Engineer: The target is a zinc ribbon domain-containing protein from Persephonella, or possibly one domain of it: MFIIRCSNCGFEITDEKQVRLYGGVDLAVKVVSIPGSPVEKRRQISNLFNQHKVPCPKCKKTDIWTWL

The starting binder is an antibody Fv: VH: QVQLVQSGAEVKKPGASVKVSCKASGYTFTSSNINWVRQAPGQGLEWMGDIDPNSGNTQYDKKFQGRVTMTRDTSISTAYMELSRLRSDDTAVYYCARENFNYDEEDNEEVWGQGTTVTVSS VL: DIQMTQSPSFLSASVGDRVTITCRASQGIMTWLAWYQQKPEKAPKRLIYAMDYLDSGVPSRFSGSGSGTEFTLTISSLQPEDFATYYCQQSRVFPYTFGQGTKLEIK

Here is the predicted structure of the unmutated complex.
């Protein structure tokens, strides 16, 4: 089960460790401050990753994160 | 074990081309990008470019644009880097390296080839 | 291109010392920074990825920290096998540039 994924190449972020790994500490703090499990807040996590131009680790594109 | 084995040392004259091979084993070749990095004698590391072995798509540092070609043959799990119009300042050790961006796998190790020495001399 | 500047370029220290190497990026790179160790005539070996994650099999005396444009590699208690050259590399923005290196010599 994924939290968010790259709409260009399909790379998936599947747990909270990966959210911090790829989004960084500052983004992870924002994610933790939102109530709920990572799966419950997938839409907010996707929006944060896109807002902060987090690149996909595989294809390196930005503005490609999706929760669907 | 994940392993990248490169072709042997090359001695070339200015103006020639060199093609270095990088044979992968121990993992699914198309699942990871291959990076090419060189190191001139006594100098630091210089990123040259990469290739996605699944699609064949490449990125090259503009310093090498027009002289470098990175390719692969998925049937033998081998990546190639060709550098043309060689100059004496292209003398370096050339490395291939596996990019592994899925850090939750048991095998999350970034792996490097042993290096290929290319000497360009008159 | 993002320029990566390491300091110091050369460092001499004794076994047991705490060693700190700094890497500065010319632009923000978030956490997309790796640290490499290279021994003479060997390929580089990644120690740290994503700023502060230890690669598998890397001794816990190695740690990374930083944010944005300033990053630090720390060796908490220097060992004889830590004699090497250390490089940072950013992977946020193509091309994925390396720092110029820090040569660590053990006295």
């Amino acid at each position: 089960m994924f939290i968010i994924r790259c709409s260009n190449c399909g790379f998936e972020i599947t747990d909270e460790k990966q959210v911090r790994l790829y989004g960084g500490v500052d983004l992870a703090v924002k994610v933790v401050s939102i109530p709920g499990s990572p799966v419950e807040k997938r839409r907010q996590i996707s929006n944060l990753f896109n807002q902060h131009k987090v690149p996909c680790p595989k294809c390196k594109k930005t503005d490609i994160w999706t929760w669907l | 074990q994940v392993q990248l084995v490169q072709s042997g040392a090359e001695v070339k004259k200015p103006g020639a081309s060199v093609k270095v091979s990088c044979k992968a084993s121990g993992y699914t070749f198309t699942s990871s990008n291959i990076n090419w990095v060189r190191q001139a004698p006594g100098q630091g590391l210089e990123w040259m470019g990469d290739i996605d072995p699944n699609s064949g798509n490449t990125q090259y540092d503009k310093k090498f644009q027009g002289r470098v070609t990175m390719t692969r043959d998925t049937s033998i799990s081998t990546a190639y880097m060709e550098l043309s119009r060689l100059r004496s300042d292209d003398t370096a050790v050339y490395y291939c390296a596996r990019e592994n961006f899925n850090y939750d796998e048991e095998d999350n190790e970034e792996v490097w080839g042993q290096g290929t020495t290319v000497t360009v001399s008159s | 291109d993002i320029q990566m500047t390491q300091s110091p370029s050369f460092l001499s220290a004794s076994v047991g010392d705490r060693v700190t190497i700094t890497c500065r990026a010319s632009q923000g790179i978030m956490t997309w920074l790796a640290w490499y160790q290279q021994k003479p005539e060997k390929a580089p070996k990644r120690l740290i990825y994503a700023m502060d994650y230890l690669d598998s099999g890397v001794p816990s005396r190695f740690s990374g920290s930083g944010s944005g444009t300033e990053f630090t590699l720390t060796i908490s208690s220097l060992q004889p096998e830590d004699f090497a050259t250390y490089y940072c590399q950013q992977s946020r923005v193509f091309p994925y540039t390396f720092g110029q290196g820090t040569k660590l010599e053990i006295k």

How does it sit on the target?

Analyst: Every structure and binding effect here is a computer prediction, not a measurement. Numbering runs sequentially along each chain. Light-chain W32 lies against target Y22, P55 and P57, while light-chain Y49, A50 and Y53 and heavy-chain Y103 gather around target L21. Salt bridges join heavy-chain E99 to target K60 and light-chain D52 to target R20.

Engineer: Light-chain W32H replaces that tryptophan on target Y22, P55 and P57. Is this mutant a gain, a loss or neutral?

Analyst: A predicted loss, so the start remains the working design. Histidine cannot be placed reliably, but its smaller, more polar ring probably covers the tyrosine and prolines less well.

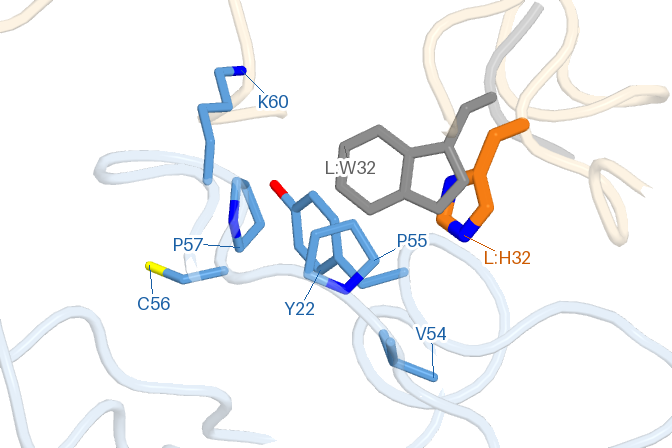
Light-chain W32H near target Y22, P55 and P57, with the old side chain gray, the new one orange and target residues blue. Throughout, dashed lines are the polar contacts of just the one model drawn; some don't hold up in repeat predictions, and the text doesn't count them.

Engineer: Heavy-chain F101 touches target P57 and K58, and its backbone hydrogen-bonds to Y22. Light-chain D52 pairs with target R20. Is heavy-chain F101P/light-chain D52P harmful or helpful?

Analyst: Harmful, by prediction, and the new geometry is uncertain. Proline cannot keep the salt bridge and may distort either loop, but neither substitution can be blamed alone.

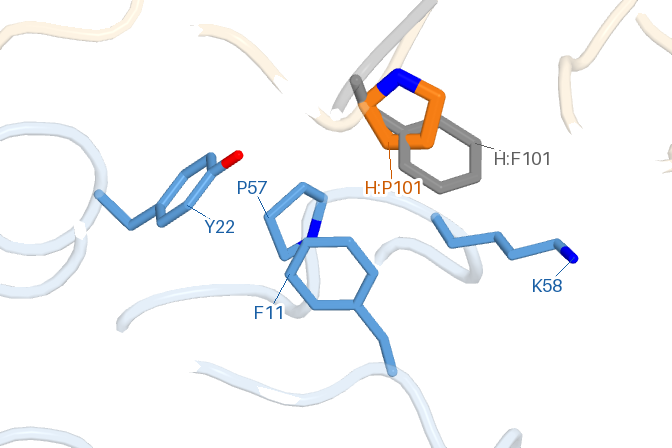
Heavy-chain F101P near target F11, Y22, P57 and K58.

Engineer: Light-chain R92 hydrogen-bonds to the backbone of target K53 and rests on P55. What does R92D do to binding?

Analyst: It is predicted to weaken binding greatly. There is no dependable pose, though a short, charged aspartate plausibly makes a poor cover for the target's proline.

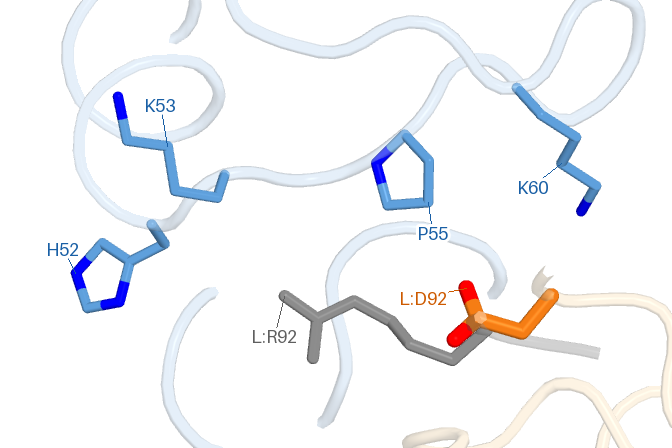
Light-chain R92D near target H52, K53 and P55.

Engineer: Heavy-chain D104 has no lasting contact with the target. Does D104Y weaken or strengthen the grip?

Analyst: Neither; the modelled grip is essentially unchanged, and aspartate stays. Tyrosine lies against target K17 and Q18 and hydrogen-bonds to their backbone, perhaps only repaying the cost of displacing water there.

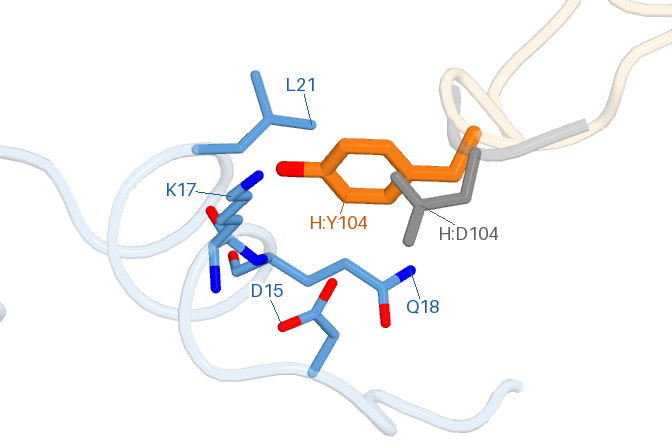
Heavy-chain D104Y near target K17 and Q18.

Engineer: Heavy-chain D107 makes no stable contact, and light-chain T31 touches target G24. Does heavy-chain D107E/light-chain T31N bind less well than the working design?

Analyst: No, it is predicted to bind better, and both substitutions carry forward. Light-chain N31 still touches target G24 and adds a hydrogen bond to the backbone of L21, while heavy-chain E107 stays unengaged. The amide's bond is a plausible reason, but neither substitution is tested alone.

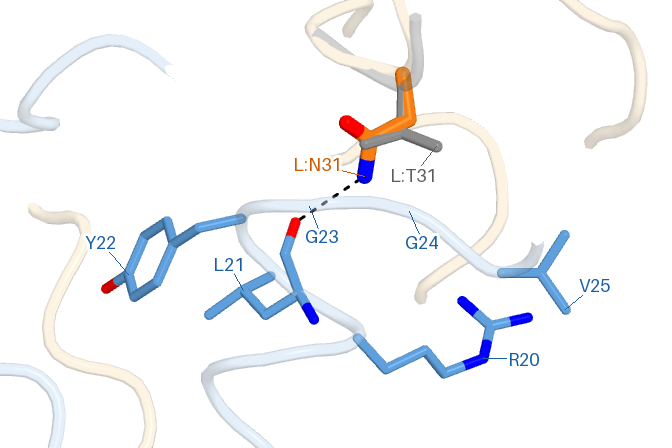
Light-chain T31N near target L21 and G24.

Engineer: With light-chain N31 now on target L21 and G24, would N31Y tighten or loosen the grip?

Analyst: Loosen it, the prediction says. Tyrosine moves to target Y22, touching it and bonding to its backbone. Light-chain S91 and F94 pick up target K60, but light-chain M30 loses target V54. The bulky ring may shift the binder out of a better fit.

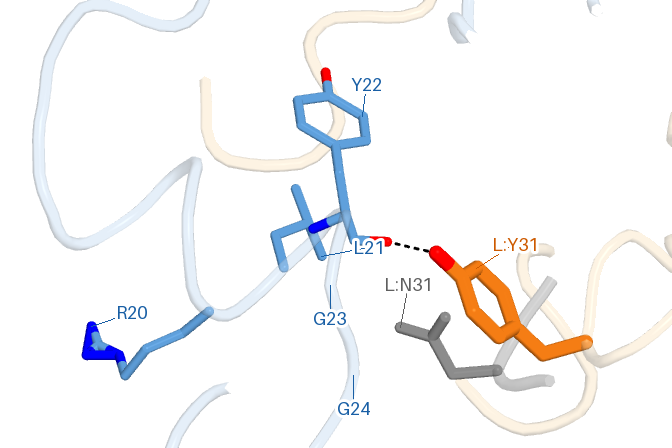
Light-chain N31Y near target L21, Y22 and G24.

Engineer: Light-chain W32 now bonds to the backbone of target Y22 and touches P55, P57 and K60. Is W32G a gain, a loss or neutral?

Analyst: A large computed loss. Glycine makes no lasting contact, and removing the whole side chain probably leaves a hole in the middle of the interface.

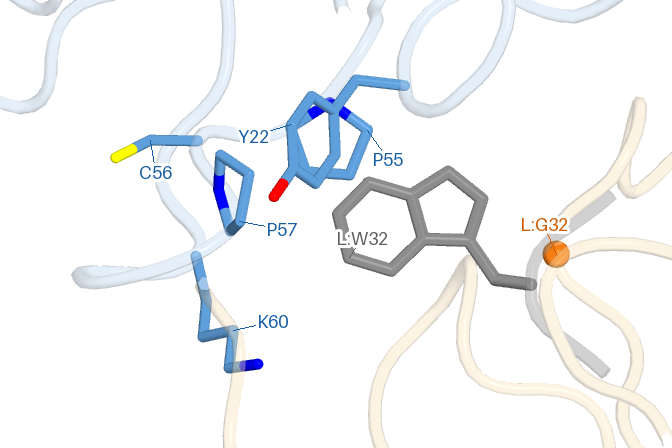
Light-chain W32G near target Y22, P55, P57 and K60.

Engineer: Light-chain Y53 leans on target R20 and L21. Does Y53N harm or help the complex?

Analyst: It is expected to harm it. Asparagine only grazes target L21, and is probably too short and polar to cover a leucine as the ring does.

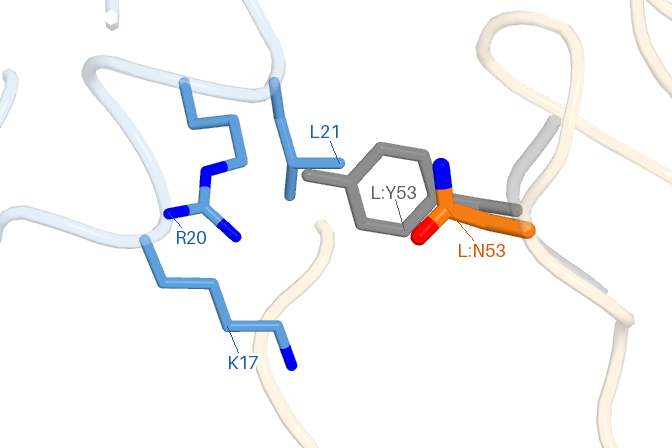
Light-chain Y53N near target R20 and L21.

Engineer: Light-chain M30 sits against target V54. What does M30Y do to binding?

Analyst: It weakens predicted binding. Tyrosine instead meets target H52 and hydrogen-bonds to its backbone. That apparently does not make up for a flexible, nonpolar methionine fitted against the valine.

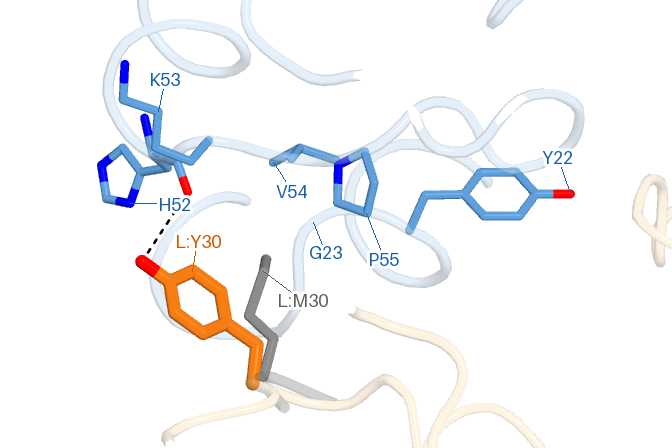
Light-chain M30Y near target H52 and V54.

Engineer: Light-chain F94 has no consistent contact with the target. Does F94L weaken or strengthen the grip?

Analyst: It strengthens the modelled grip and joins the working design. Leucine settles against target K60, and heavy-chain N33 gains a hydrogen bond to the backbone of target K58. The smaller side chain may fit the lysine's hydrocarbon stem and let the heavy chain sit closer.

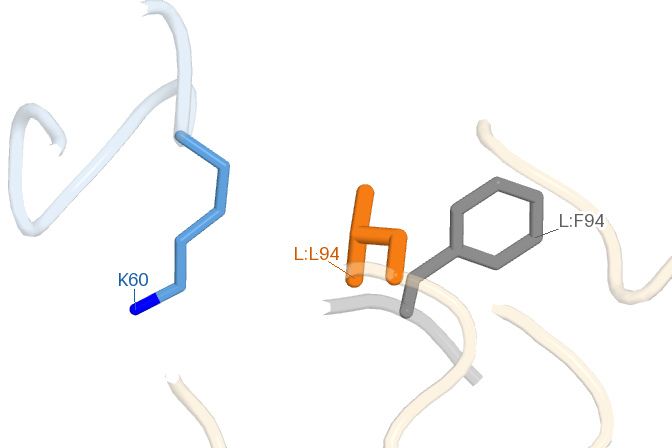
Light-chain F94L near target K60.

Engineer: Heavy-chain E99 now only brushes target K60, while light-chain R92 still holds the target's K53 backbone and P55. Does heavy-chain E99A/light-chain R92A bind less well than the working design?

Analyst: Yes, far less well in the prediction. Heavy-chain A99 has no stable contact, and light-chain A92 just skims target P55 and K60. Heavy-chain N33 also loses its bond to target K58, and heavy-chain F101 comes off target F11 and K58. The shortened side chains may unseat this whole region, though their shares cannot be separated.

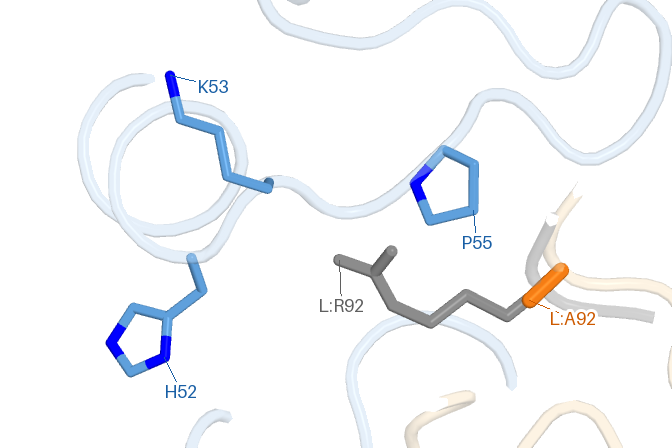
Light-chain R92A near target H52, K53 and P55.

Engineer: Light-chain W32 covers target Y22, P55 and P57 and bonds to the Y22 backbone. Would W32I tighten or loosen the grip?

Analyst: Loosen it sharply, as computed. Isoleucine keeps only target P55, suggesting that a hydrophobic side chain is not enough without tryptophan's breadth and hydrogen-bond donor.

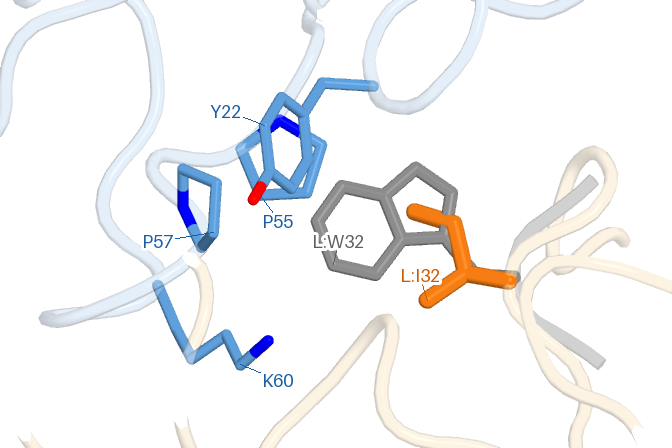
Light-chain W32I near target Y22, P55 and P57.

Engineer: Light-chain R92F replaces the arginine that bonds to the target's K53 backbone and touches P55. Gain, loss or neutral?

Analyst: A predicted gain, and it is kept. Phenylalanine gives up the hydrogen bond but lies against target K53 and P55, while light-chain M30 gains target L27. This position seems to reward broad nonpolar coverage more than charge, which also fits the aspartate and alanine mutants.

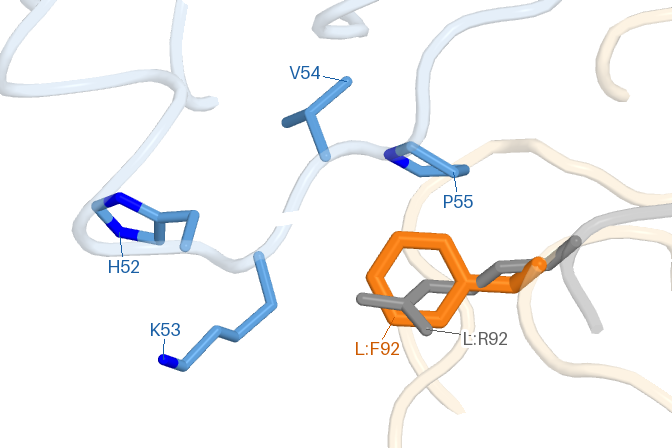
Light-chain R92F near target K53 and P55.

Engineer: Heavy-chain D104 still has no regular partner on the target. Is D104N harmful or helpful?

Analyst: Neither; it is predicted to be roughly neutral and is not adopted. Asparagine is likewise unengaged, and a new contact between heavy-chain Q59 and target K60 brings no evident benefit. The charge here seems to matter little.

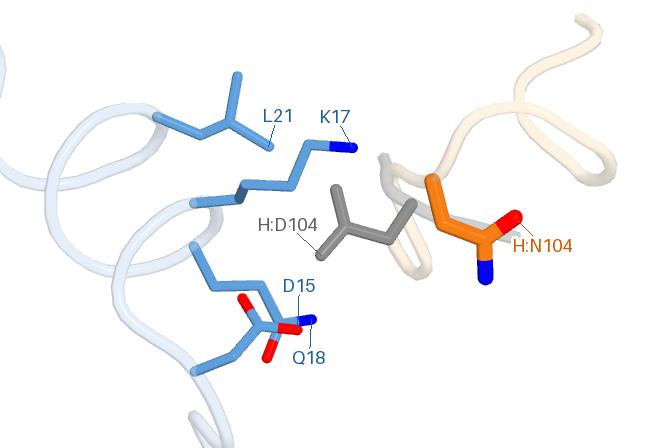
Heavy-chain D104N near target D15, K17 and Q18.

Engineer: Heavy-chain F101 rests on target F11, P57 and K58, with its backbone bonded to Y22. What does F101S do to binding?

Analyst: Nothing notable; predicted binding holds steady, and phenylalanine stays. Serine keeps no stable contact, so the contacts do not explain this result. The ring may contribute less than it appears to, which would point to the prolines or the lost salt bridge in the earlier double-proline mutant.

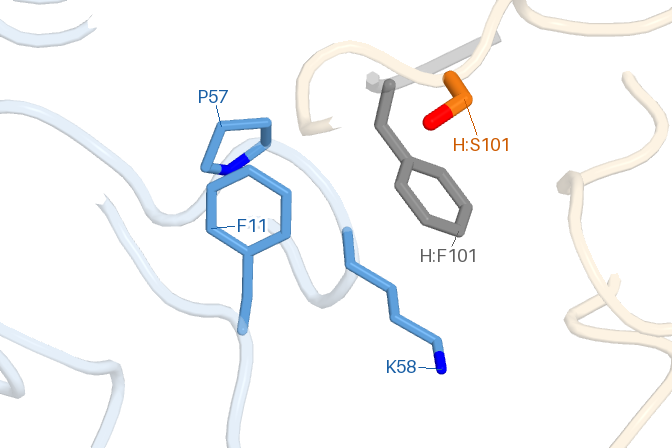
Heavy-chain F101S near target F11, P57 and K58.

Engineer: Light-chain W32 now spans target Y22, V54, P55 and P57, still bonding to the Y22 backbone. Does W32R bind less well than the working design?

Analyst: Yes, it is predicted to bind far less well. Arginine touches target Y22 and P55 and bonds to the backbone of both, but misses V54 and P57. Light-chain M30 loses target L27, and light-chain N31 loses target G24. Hydrogen bonds apparently cannot replace the broad, flat ring.

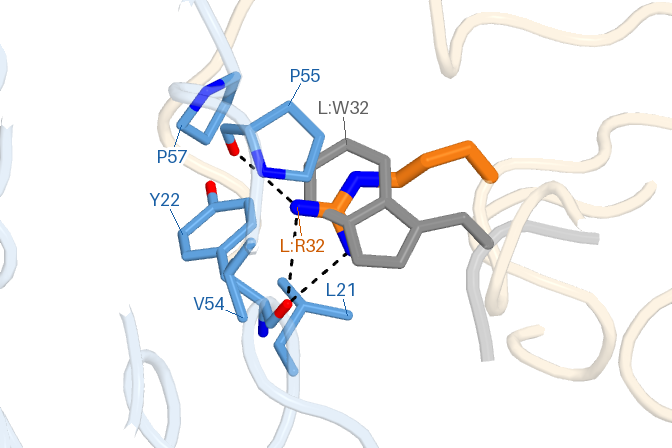
Light-chain W32R near target Y22, V54, P55 and P57.

Engineer: Which design comes out best overall?

Analyst: The one with heavy-chain D107E and light-chain T31N/R92F/F94L. It is predicted to bind far better than the start, with a confidently modelled interface: VH: QVQLVQSGAEVKKPGASVKVSCKASGYTFTSSNINWVRQAPGQGLEWMGDIDPNSGNTQYDKKFQGRVTMTRDTSISTAYMELSRLRSDDTAVYYCARENFNYDEEENEEVWGQGTTVTVSS VL: DIQMTQSPSFLSASVGDRVTITCRASQGIMNWLAWYQQKPEKAPKRLIYAMDYLDSGVPSRFSGSGSGTEFTLTISSLQPEDFATYYCQQSFVLPYTFGQGTKLEIK

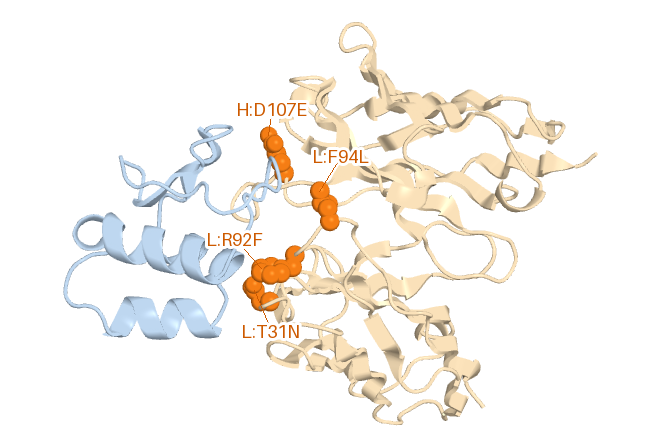
The final complex, with the target pale blue, the binder pale orange and side chains that differ from the start as orange spheres.

Engineer: What does this target want from a binder?

Analyst: The predictions favor well-fitted nonpolar coverage of target L21, Y22 and the stretch from K53 to P57, mostly by the light chain. Above all, they favor tryptophan at light-chain 32, where histidine, glycine, isoleucine and arginine all fall short. Around it on the light chain, they prefer flexible methionine at 30, aromatic rings at 53 and 92, and leucine at 94. A small hydrogen-bonding amide seems to suit light-chain 31, although its gain comes paired with heavy-chain D107E.

On the heavy chain, E99 is worth keeping opposite target K60, though its own contribution is not isolated. Position 104 tolerates tyrosine or asparagine, and 101 tolerates serine.

The predictions argue against tyrosine at light-chain 30 or 31, short polar side chains at light-chain 53 or 92, and paired prolines at heavy-chain 101 and light-chain 52. They also discourage giving up existing packing for a new hydrogen bond, a trade that repeatedly accompanies weaker predicted binding.